# Fitting a nanobody to a DUF11 domain-containing protein

An aspartate lies on a strand of this target, offering its negative charge to lysines in the starting nanobody's CDR3 loop. Around it, the site mixes prolines, hydrophobic side chains and exposed backbone. The target is a DUF11 domain-containing protein from Alphaproteobacteria, possibly just one domain of it.

Target sequence: MTVEIEDAGGEVTLDCQPTRDGDELVFAYTLTNTGGGDIYVLDALPEMDPETGQARVNLDSAVITRGEDDFAHILRGIAPLPKDRTVSVRIIPLATKLPAGATLERRLTVDIPLHETGPYHPDLPIGKYRQRDIRGVILTAQYLAASAEGFGATPVDFAPGLFRVFARNTVGEAASVSCRFSTRGLSILVRTDDFPRP

Starting nanobody: QVQLVESGGGSVQAGGSLRLSCAASGSTISNYLMGWYRQAPGKQRELVAAILDEDIIIYADFVKGRFTISRDNAKNTVYLQMNSLKPEDTAVYYCKALKLGPYASSASYKYWGQGTQVTVSS

Predicted structure:
Amino acid sequence: MTVEIEDAGGEVTLDCQPTRDGDELVFAYTLTNTGGGDIYVLDALPEMDPETGQARVNLDSAVITRGEDDFAHILRGIAPLPKDRTVSVRIIPLATKLPAGATLERRLTVDIPLHETGPYHPDLPIGKYRQRDIRGVILTAQYLAASAEGFGATPVDFAPGLFRVFARNTVGEAASVSCRFSTRGLSILVRTDDFPRP
Amino acid sequence: QVQLVESGGGSVQAGGSLRLSCAASGSTISNYLMGWYRQAPGKQRELVAAILDEDIIIYADFVKGRFTISRDNAKNTVYLQMNSLKPEDTAVYYCKALKLGPYASSASYKYWGQGTQVTVSS
């Protein structure tokens, strides 16, 4: 098992200690804002409470997608758009403010075997999946710096302490830090090729 | 809420067979990734087999064709047929139901049974 940190030259550093705990992958990680201004960590995943129909946020999970080189991506950030459907609104997670010099500790647990997920398919039909063997996972945490062009942050009523953030090009301005965890004996269930390709 | 009850465990000599059952209630298992996991004393719990539907089945490498997972949606039950049992198969076997959803996992998307003991003597 090997761990590699990938920093895209941004204002945030990542300290990540991934482990495999039997039937789970466990990520204990810390983000440190090394820049001069505020950054906003995009880790509050939006969801609809199935019992009440009310909006809520998920601070304990992630989106899982296929990555390159037989790695799966575990993403806490802006999910990629689906290729098999048109979406009317891009889903941007709510954000946690991280002032200059501050740290943010997080813990994420992911079940083994993994499965591909996404916020654009909340009512997943029970369709065919395909098993893929993978060489490991890449945990990615995304953030938006307050210095981004056109930046704004507004608190939200239903999630005290969290912010809706935006920039002139929110997707293009979002930055990432990543932790690559190479480990054997993992597989992922991916959705079938029955989805239309672009 | 899903409740899972395992049965079919017991003692058997090496080379023997056992069939485990996991009866689910509270929801249909057709919408879940169902799995068998095992935990031997002093070891971490590990995947044995998982099934999503008749075409999507995962086995751990140590199974090597000896075990077969299956499901009967009409009975809301998952089975693990274990053949050619070895002493190293001795463990508590757990059934798990995982609802596939928009995000990786959380406690509200997965359910565990209480486990059933399998003991294989040489």

Nothing here has been assayed: all structures and effects on binding are a model's predictions. Each round mutates the working design, the best nanobody so far. Numbering is sequential along each chain and follows no antibody scheme.

## Round 1

Q: What does L100Y do in CDR3?

A: Predicted affinity is lower, so Leu100 stays. The leucine rests against target His115 and Tyr129. Tyrosine keeps His115 and hydrogen-bonds to the target's Pro113 backbone, but gives up Tyr129. Binder Tyr103 and Ala104 also lose hydrogen bonds, suggesting that the larger ring displaces the loop.

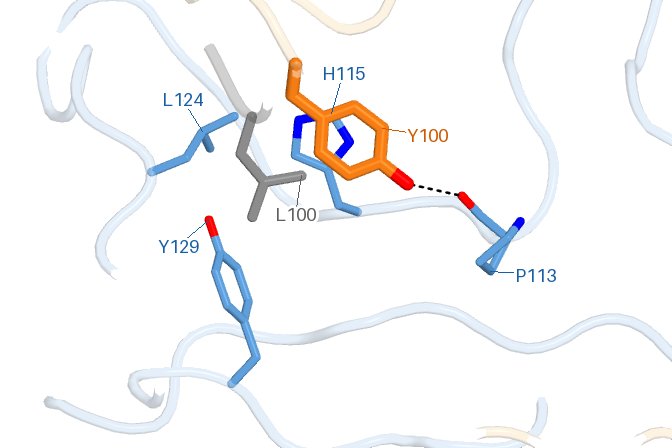
L100Y, with the old side chain gray, the new one orange, and target Pro113, His115 and Tyr129 blue. The close-ups each come from a single predicted structure, whose polar contacts are dashed; the description keeps to bonds found in a majority of the models.

## Round 2

Q: How does D55R, a charge reversal in CDR2, fare?

A: It outperforms in silico and joins the working design. Asp55 only grazes target Lys128, whereas arginine lies against Gly127 and hydrogen-bonds to its backbone. The likely advantage is a long side chain able to donate hydrogen bonds.

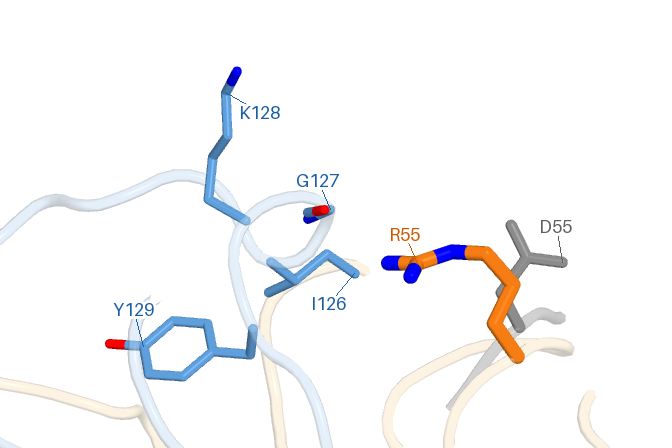
D55R beside target Ile126, Gly127, Lys128 and Tyr129.

## Round 3

Q: What comes of P102Y+S105N+S108D+Y109Q, all in CDR3?

A: Predicted affinity is higher, and all four are carried forward. Tyr102 keeps the proline's contacts with target Pro119 and Pro122. Asn105 trades a hydrogen bond to target Ser61 for bonds to Asn58 and the backbones of Asp60 and Thr109. Asp108 turns a hydrogen bond with target Arg56 into a salt bridge, while Gln109 gives up target Pro50. The new polar contacts may explain the gain, but no single mutation can claim it.

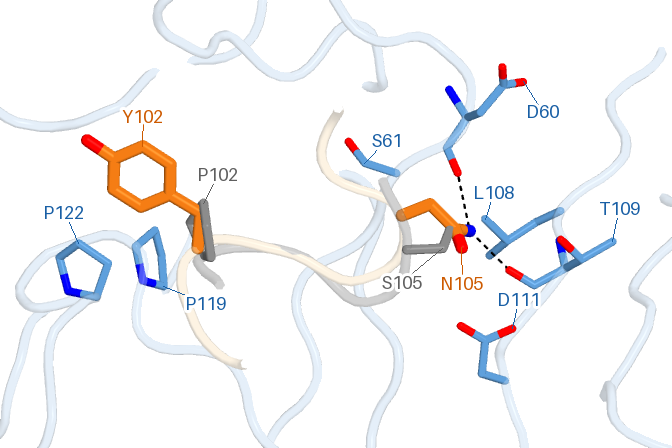
S105N and P102Y with target Asp60, Thr109, Pro119 and Pro122.

## Round 4

Q: What happens with S30D+R55Y+I58T+D108K, spanning all three CDRs?

A: The set underperforms in silico and is dropped. Tyr55 leaves the target's Ile126 and Tyr129 backbones for Pro198. Thr58 hydrogen-bonds to target Gln131 but loses isoleucine's contact with Pro113. Lys108 switches its salt bridge from target Arg56 to Glu51, and Asp30 stays peripheral. The new partners apparently fail to replace the old.

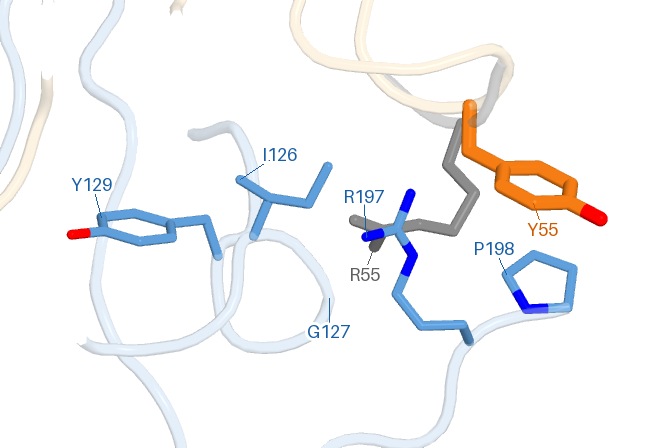
R55Y with target Ile126, Gly127, Tyr129 and Pro198.

## Round 5

Q: How does CDR3 respond to G101N+A107P?

A: With lower predicted affinity, so neither is kept. Asn101 loses glycine's backbone hydrogen bond to target Gly118, which passes to binder Tyr102. Pro107 meets target Arg56 but lacks alanine's backbone bond to Glu47. Removing glycine and adding proline both restrict a backbone, which may strain this loop.

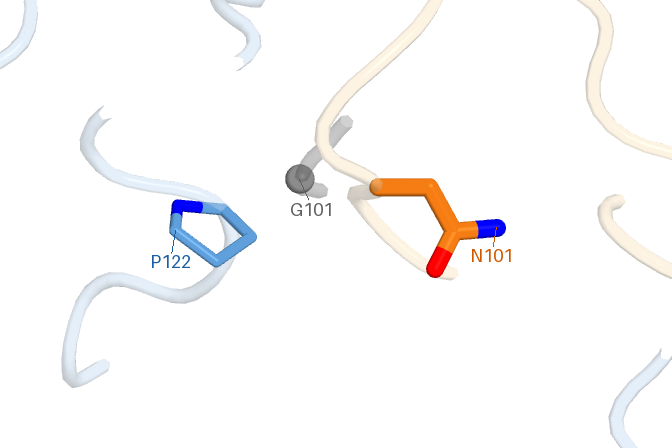
G101N near target Pro122.

## Round 6

Q: And A104V+A107E, in the same loop?

A: Predicted affinity is about the same, and the working design stands. Val104 keeps alanine's hold on target Ala62 and Ile64 and fits more closely against Ser61 and Ala62. Glu107 swaps the bond to target Glu47 for contact with Arg56, and binder Tyr103 loses contacts. Gains and losses may cancel.

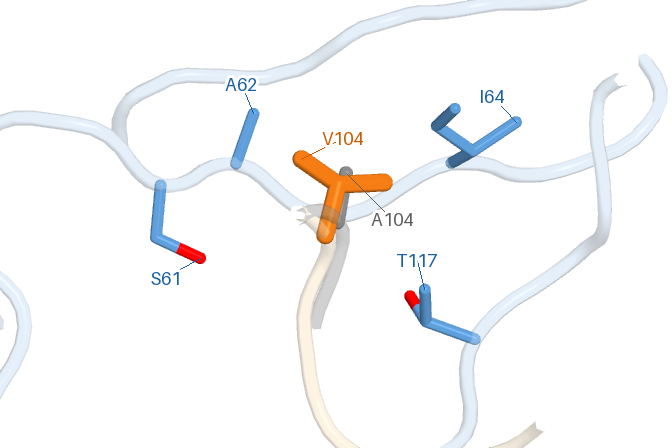
A104V with target Ser61, Ala62 and Ile64.

## Round 7

Q: What does exchanging rings with Y102H do?

A: Histidine underperforms in silico, so tyrosine remains. Tyr102 lies against target Pro119 and Pro122, while histidine only skims that loop. Aromatic faces pair well with proline rings, and the smaller, more polar histidine probably covers them less effectively.

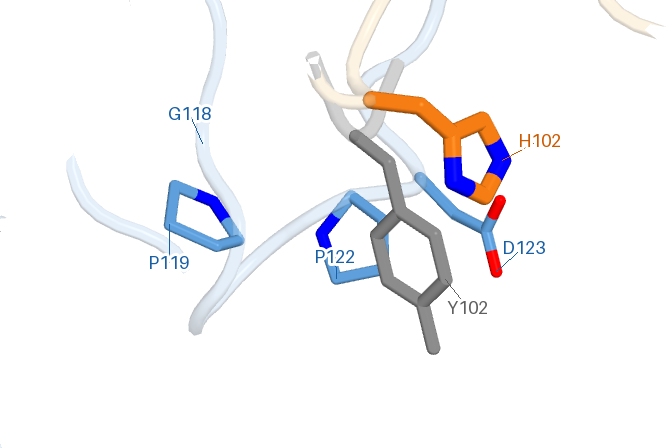
Y102H beside target Gly118, Pro119, Pro122 and Asp123.

## Round 8

Q: Where does T28S+R55D+Y102G+N105S lead?

A: To much lower predicted affinity, and the set is discarded. Asp55 loses arginine's bonds to the target backbone, and Gly102 has no side chain to cover target Pro119 and Pro122. Ser105 still bonds to target Thr109, but not to Asn58 or Asp60. Position 28 has no lasting contact either way, making the other three likelier causes.

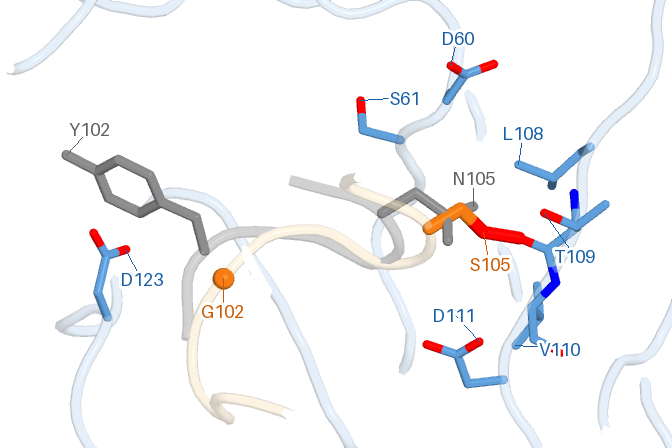
N105S and Y102G with target Asp60, Thr109 and Asp123.

## Round 9

Q: What about N105R, near the target's Asp111?

A: It underperforms by a wide margin in silico, so Asn105 stays. Arginine forms a salt bridge with Asp111 and holds target Thr109, but loses the bonds to Asn58 and Asp60. Binder Gly101 and Ala104 also lose their backbone pairing with target Gly118 and Ala62. Accommodating the long side chain seems to unseat the loop, at a cost the salt bridge cannot repay.

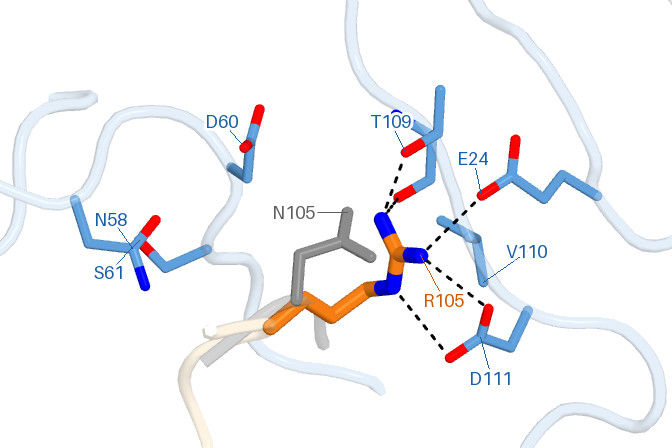
N105R among target Asn58, Asp60, Thr109 and Asp111.

## Round 10

Q: How does N31I+G101Y compare?

A: Predicted affinity is far lower, and both are dropped. CDR1 position 31 only brushes target Ile126 before and after. Tyr101 loses the bond to target Gly118, and binder Arg55 loses its bonds to the target backbone. The resemblance to round 5 suggests that glycine suits position 101, though neither round isolates it.

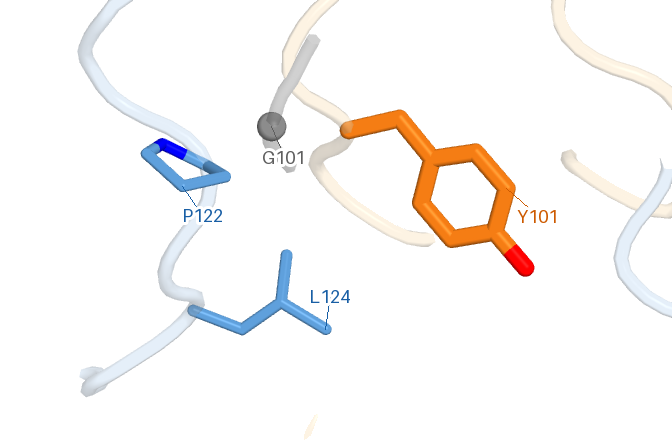
G101Y near target Pro122 and Leu124.

## Round 11

Q: What follows from I56T+A104V, in CDR2 and CDR3?

A: The pair outperforms in silico and enters the working design. Thr56 replaces isoleucine's packing against target Tyr129 with a hydrogen bond to its backbone, and keeps Arg130. Val104 adds nonpolar contact with target Ala62. Binder Leu52 and Ile58 reach target Leu189, although Arg55 loses its hydrogen bonds. A104V brings no net gain alongside A107E in round 6, so the credit cannot be divided.

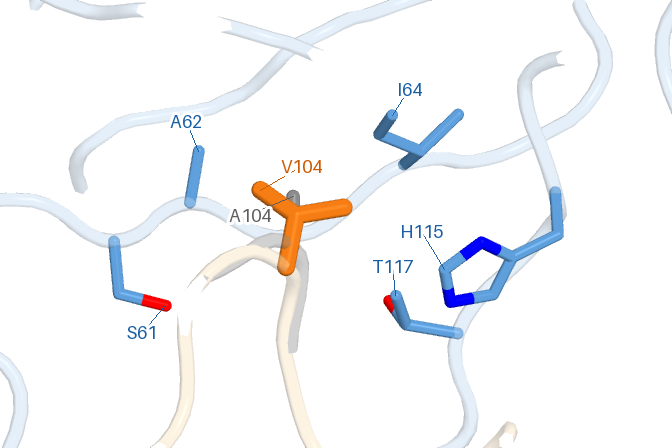
A104V with target Ser61, Ala62, Ile64 and His115.

## Round 12

Q: What is the effect of Y103T in CDR3?

A: Predicted affinity is essentially unchanged, and Tyr103 is retained. Threonine keeps target Leu45 and meets Ser61, but loses Val63, Pro119 and the hydrogen bond to the Pro46 backbone. Binder Tyr102 takes over that bond, which may cushion the loss of the ring.

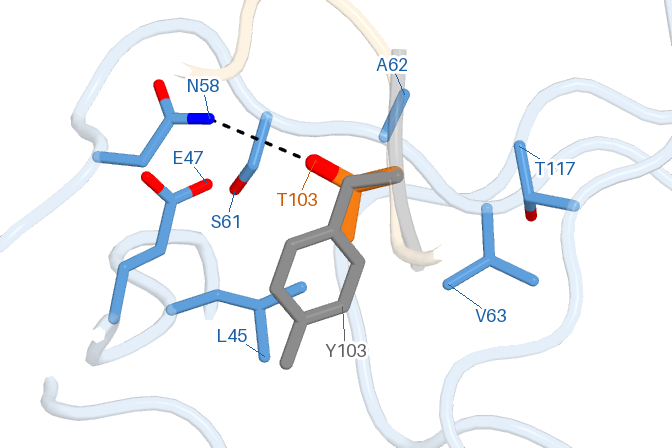
Y103T beside target Leu45, Ser61 and Val63.

## Round 13

Q: How does D53E+V104S+S106T+K110Y turn out?

A: It underperforms heavily in silico and is set aside. Tyr110 cannot form lysine's salt bridge with target Asp111. Ser104 hydrogen-bonds to target Ala62 but loses valine's nonpolar fit against Ala62 and Ile64. Either loss could matter. Meanwhile, Glu53 gains contact with target Gly127, and Thr106 remains marginal.

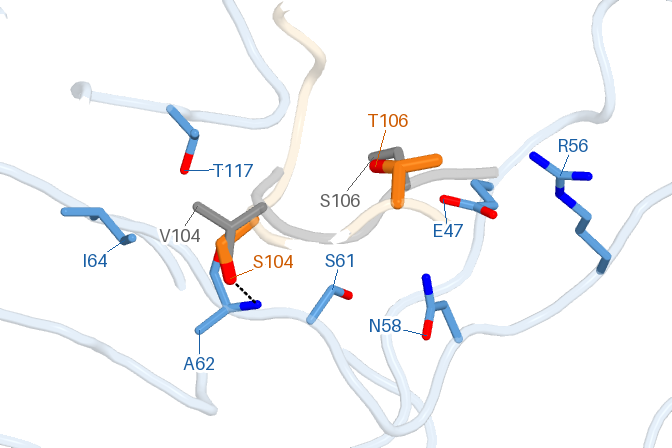
V104S and S106T with target Glu47, Asn58, Ala62 and Ile64.

## Round 14

Q: What does R55M+Y102R+S106G+K110A bring?

A: Far lower predicted affinity, leaving the working design as it is. Ala110 forfeits the salt bridge to target Asp111. Arg102 bonds to the target backbone at Gly118 and Pro119 but leaves Pro122. Positions 55 and 106 have little contact to lose. The lost salt bridge, shared with round 13, is a plausible cause.

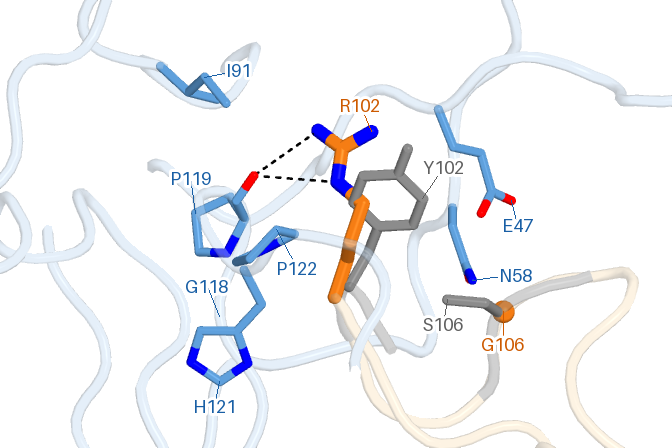
Y102R and S106G with target Glu47, Gly118, Pro119 and Pro122.

## Round 15

Q: What is the result of L33A+I58T+G101A+Y103P?

A: Predicted affinity is sharply lower, and none is kept. Ala33 and Thr58 both lose target Leu189, and Thr58 also leaves Pro113 and Ser187. Ala101 bonds to target Thr117 instead of Gly118, while Pro103 retains only glancing contacts. Even framework Tyr37 and Arg45 lose hydrogen bonds to the target, suggesting that the whole nanobody shifts.

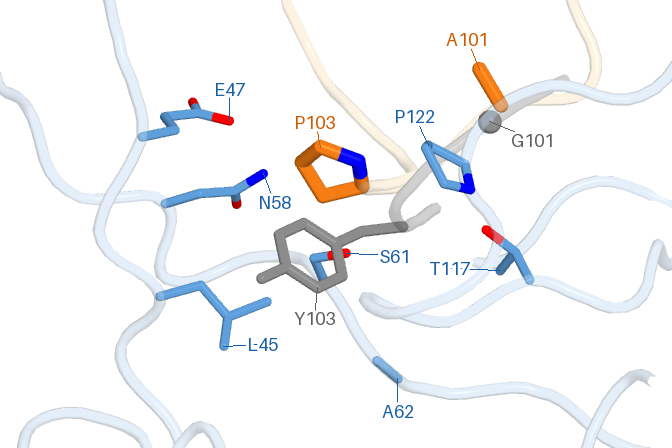
Y103P and G101A with target Leu45, Ser61, Thr117 and Pro122.

## Round 16

Q: How does the design take D53S+R55E+L98A+Q109Y?

A: It underperforms greatly in silico, so the set is dropped. All four outgoing residues touch the target only lightly. Ser53, Ala98 and Tyr109 make little or no contact, and Glu55 gains a salt bridge with target Arg130. Some packing is lost elsewhere, but the contacts do not explain so large a fall.

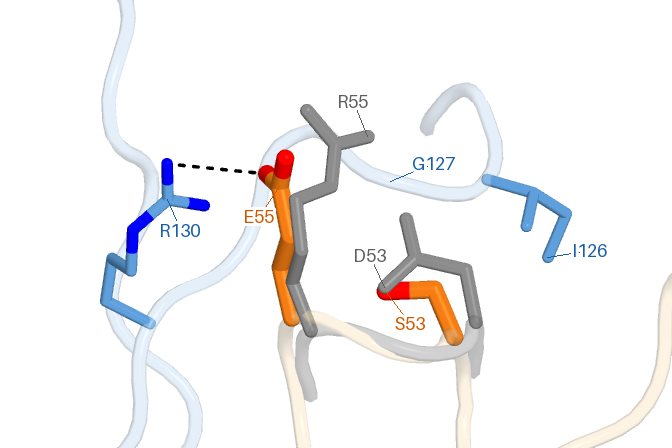
D53S and R55E near target Ile126, Gly127 and Arg130.

## Round 17

Q: What happens with T56I+Y102G+N105S+A107D?

A: Predicted affinity is much lower, and the working design holds. Ile56 loses the bond to the target's Tyr129 backbone, and Gly102 uncovers target Pro119 and Pro122. Ser105 keeps none of asparagine's hydrogen bonds, and Asp107 finds no stable partner. Y102G and N105S also appear in round 8, which casts suspicion on that pair.

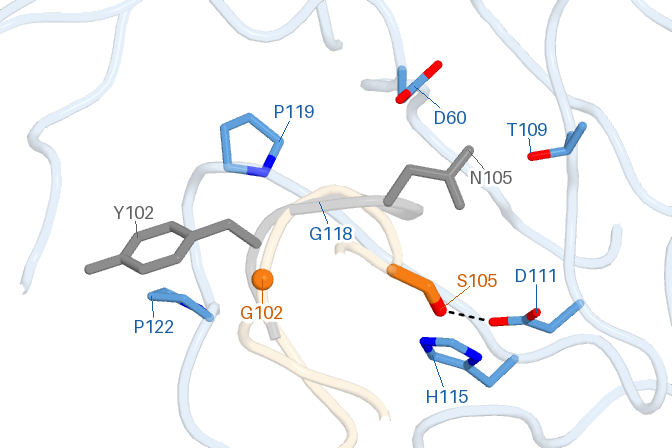
N105S and Y102G with target Asp60, Thr109, Pro119 and Pro122.

## The resulting design

The best design overall comes from round 11 and carries D55R+I56T+P102Y+A104V+S105N+S108D+Y109Q. It far outperforms the start in silico, and its interface is predicted with confidence.

Final nanobody: QVQLVESGGGSVQAGGSLRLSCAASGSTISNYLMGWYRQAPGKQRELVAAILDERTIIYADFVKGRFTISRDNAKNTVYLQMNSLKPEDTAVYYCKALKLGYYVNSADQKYWGQGTQVTVSS

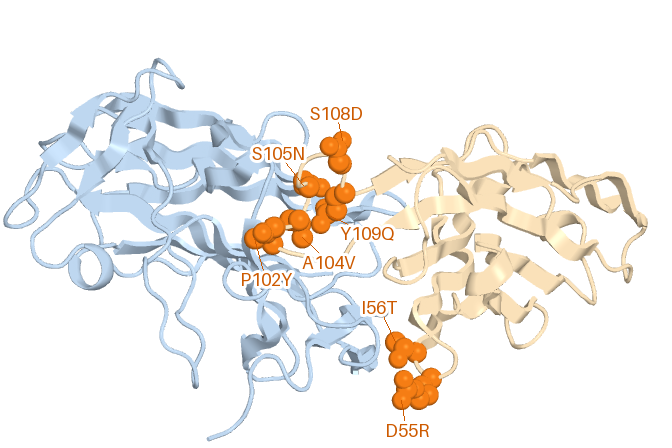
The whole final complex, with the target pale blue, the binder pale orange and side chains that differ from the start as orange spheres.

## What this target wants

The predictions favor a CDR3 that follows the target's backbone: glycine at 101 beside target Gly118, tyrosine at 102 over Pro119 and Pro122, a small hydrophobic residue at 104 against Ala62 and Ile64, and asparagine at 105 bonding to Asn58, Asp60 and Thr109. Leucine suits position 100, and 103 accepts tyrosine or threonine. Binder Lys96 and Lys110 pair with target Asp111.

Elsewhere, the favored design has hydrophobic residues at 33, 52 and 58 around target Leu189, and threonine at 56 bonding to the target's Tyr129 backbone. Arginine is preferred to aspartate at 55, although its contacts fade in the final complex. Framework Tyr37, Gln44 and Arg45, never varied, hold the target from Asp21 to Asp23.

Single mutations argue against tyrosine at 100, histidine at 102 and especially arginine at 105. Combined mutations suggest, less firmly, avoiding replacements of Gly101, Lys110 or Ile58. A new salt bridge is no guarantee of higher predicted affinity here, particularly when it costs backbone hydrogen bonds.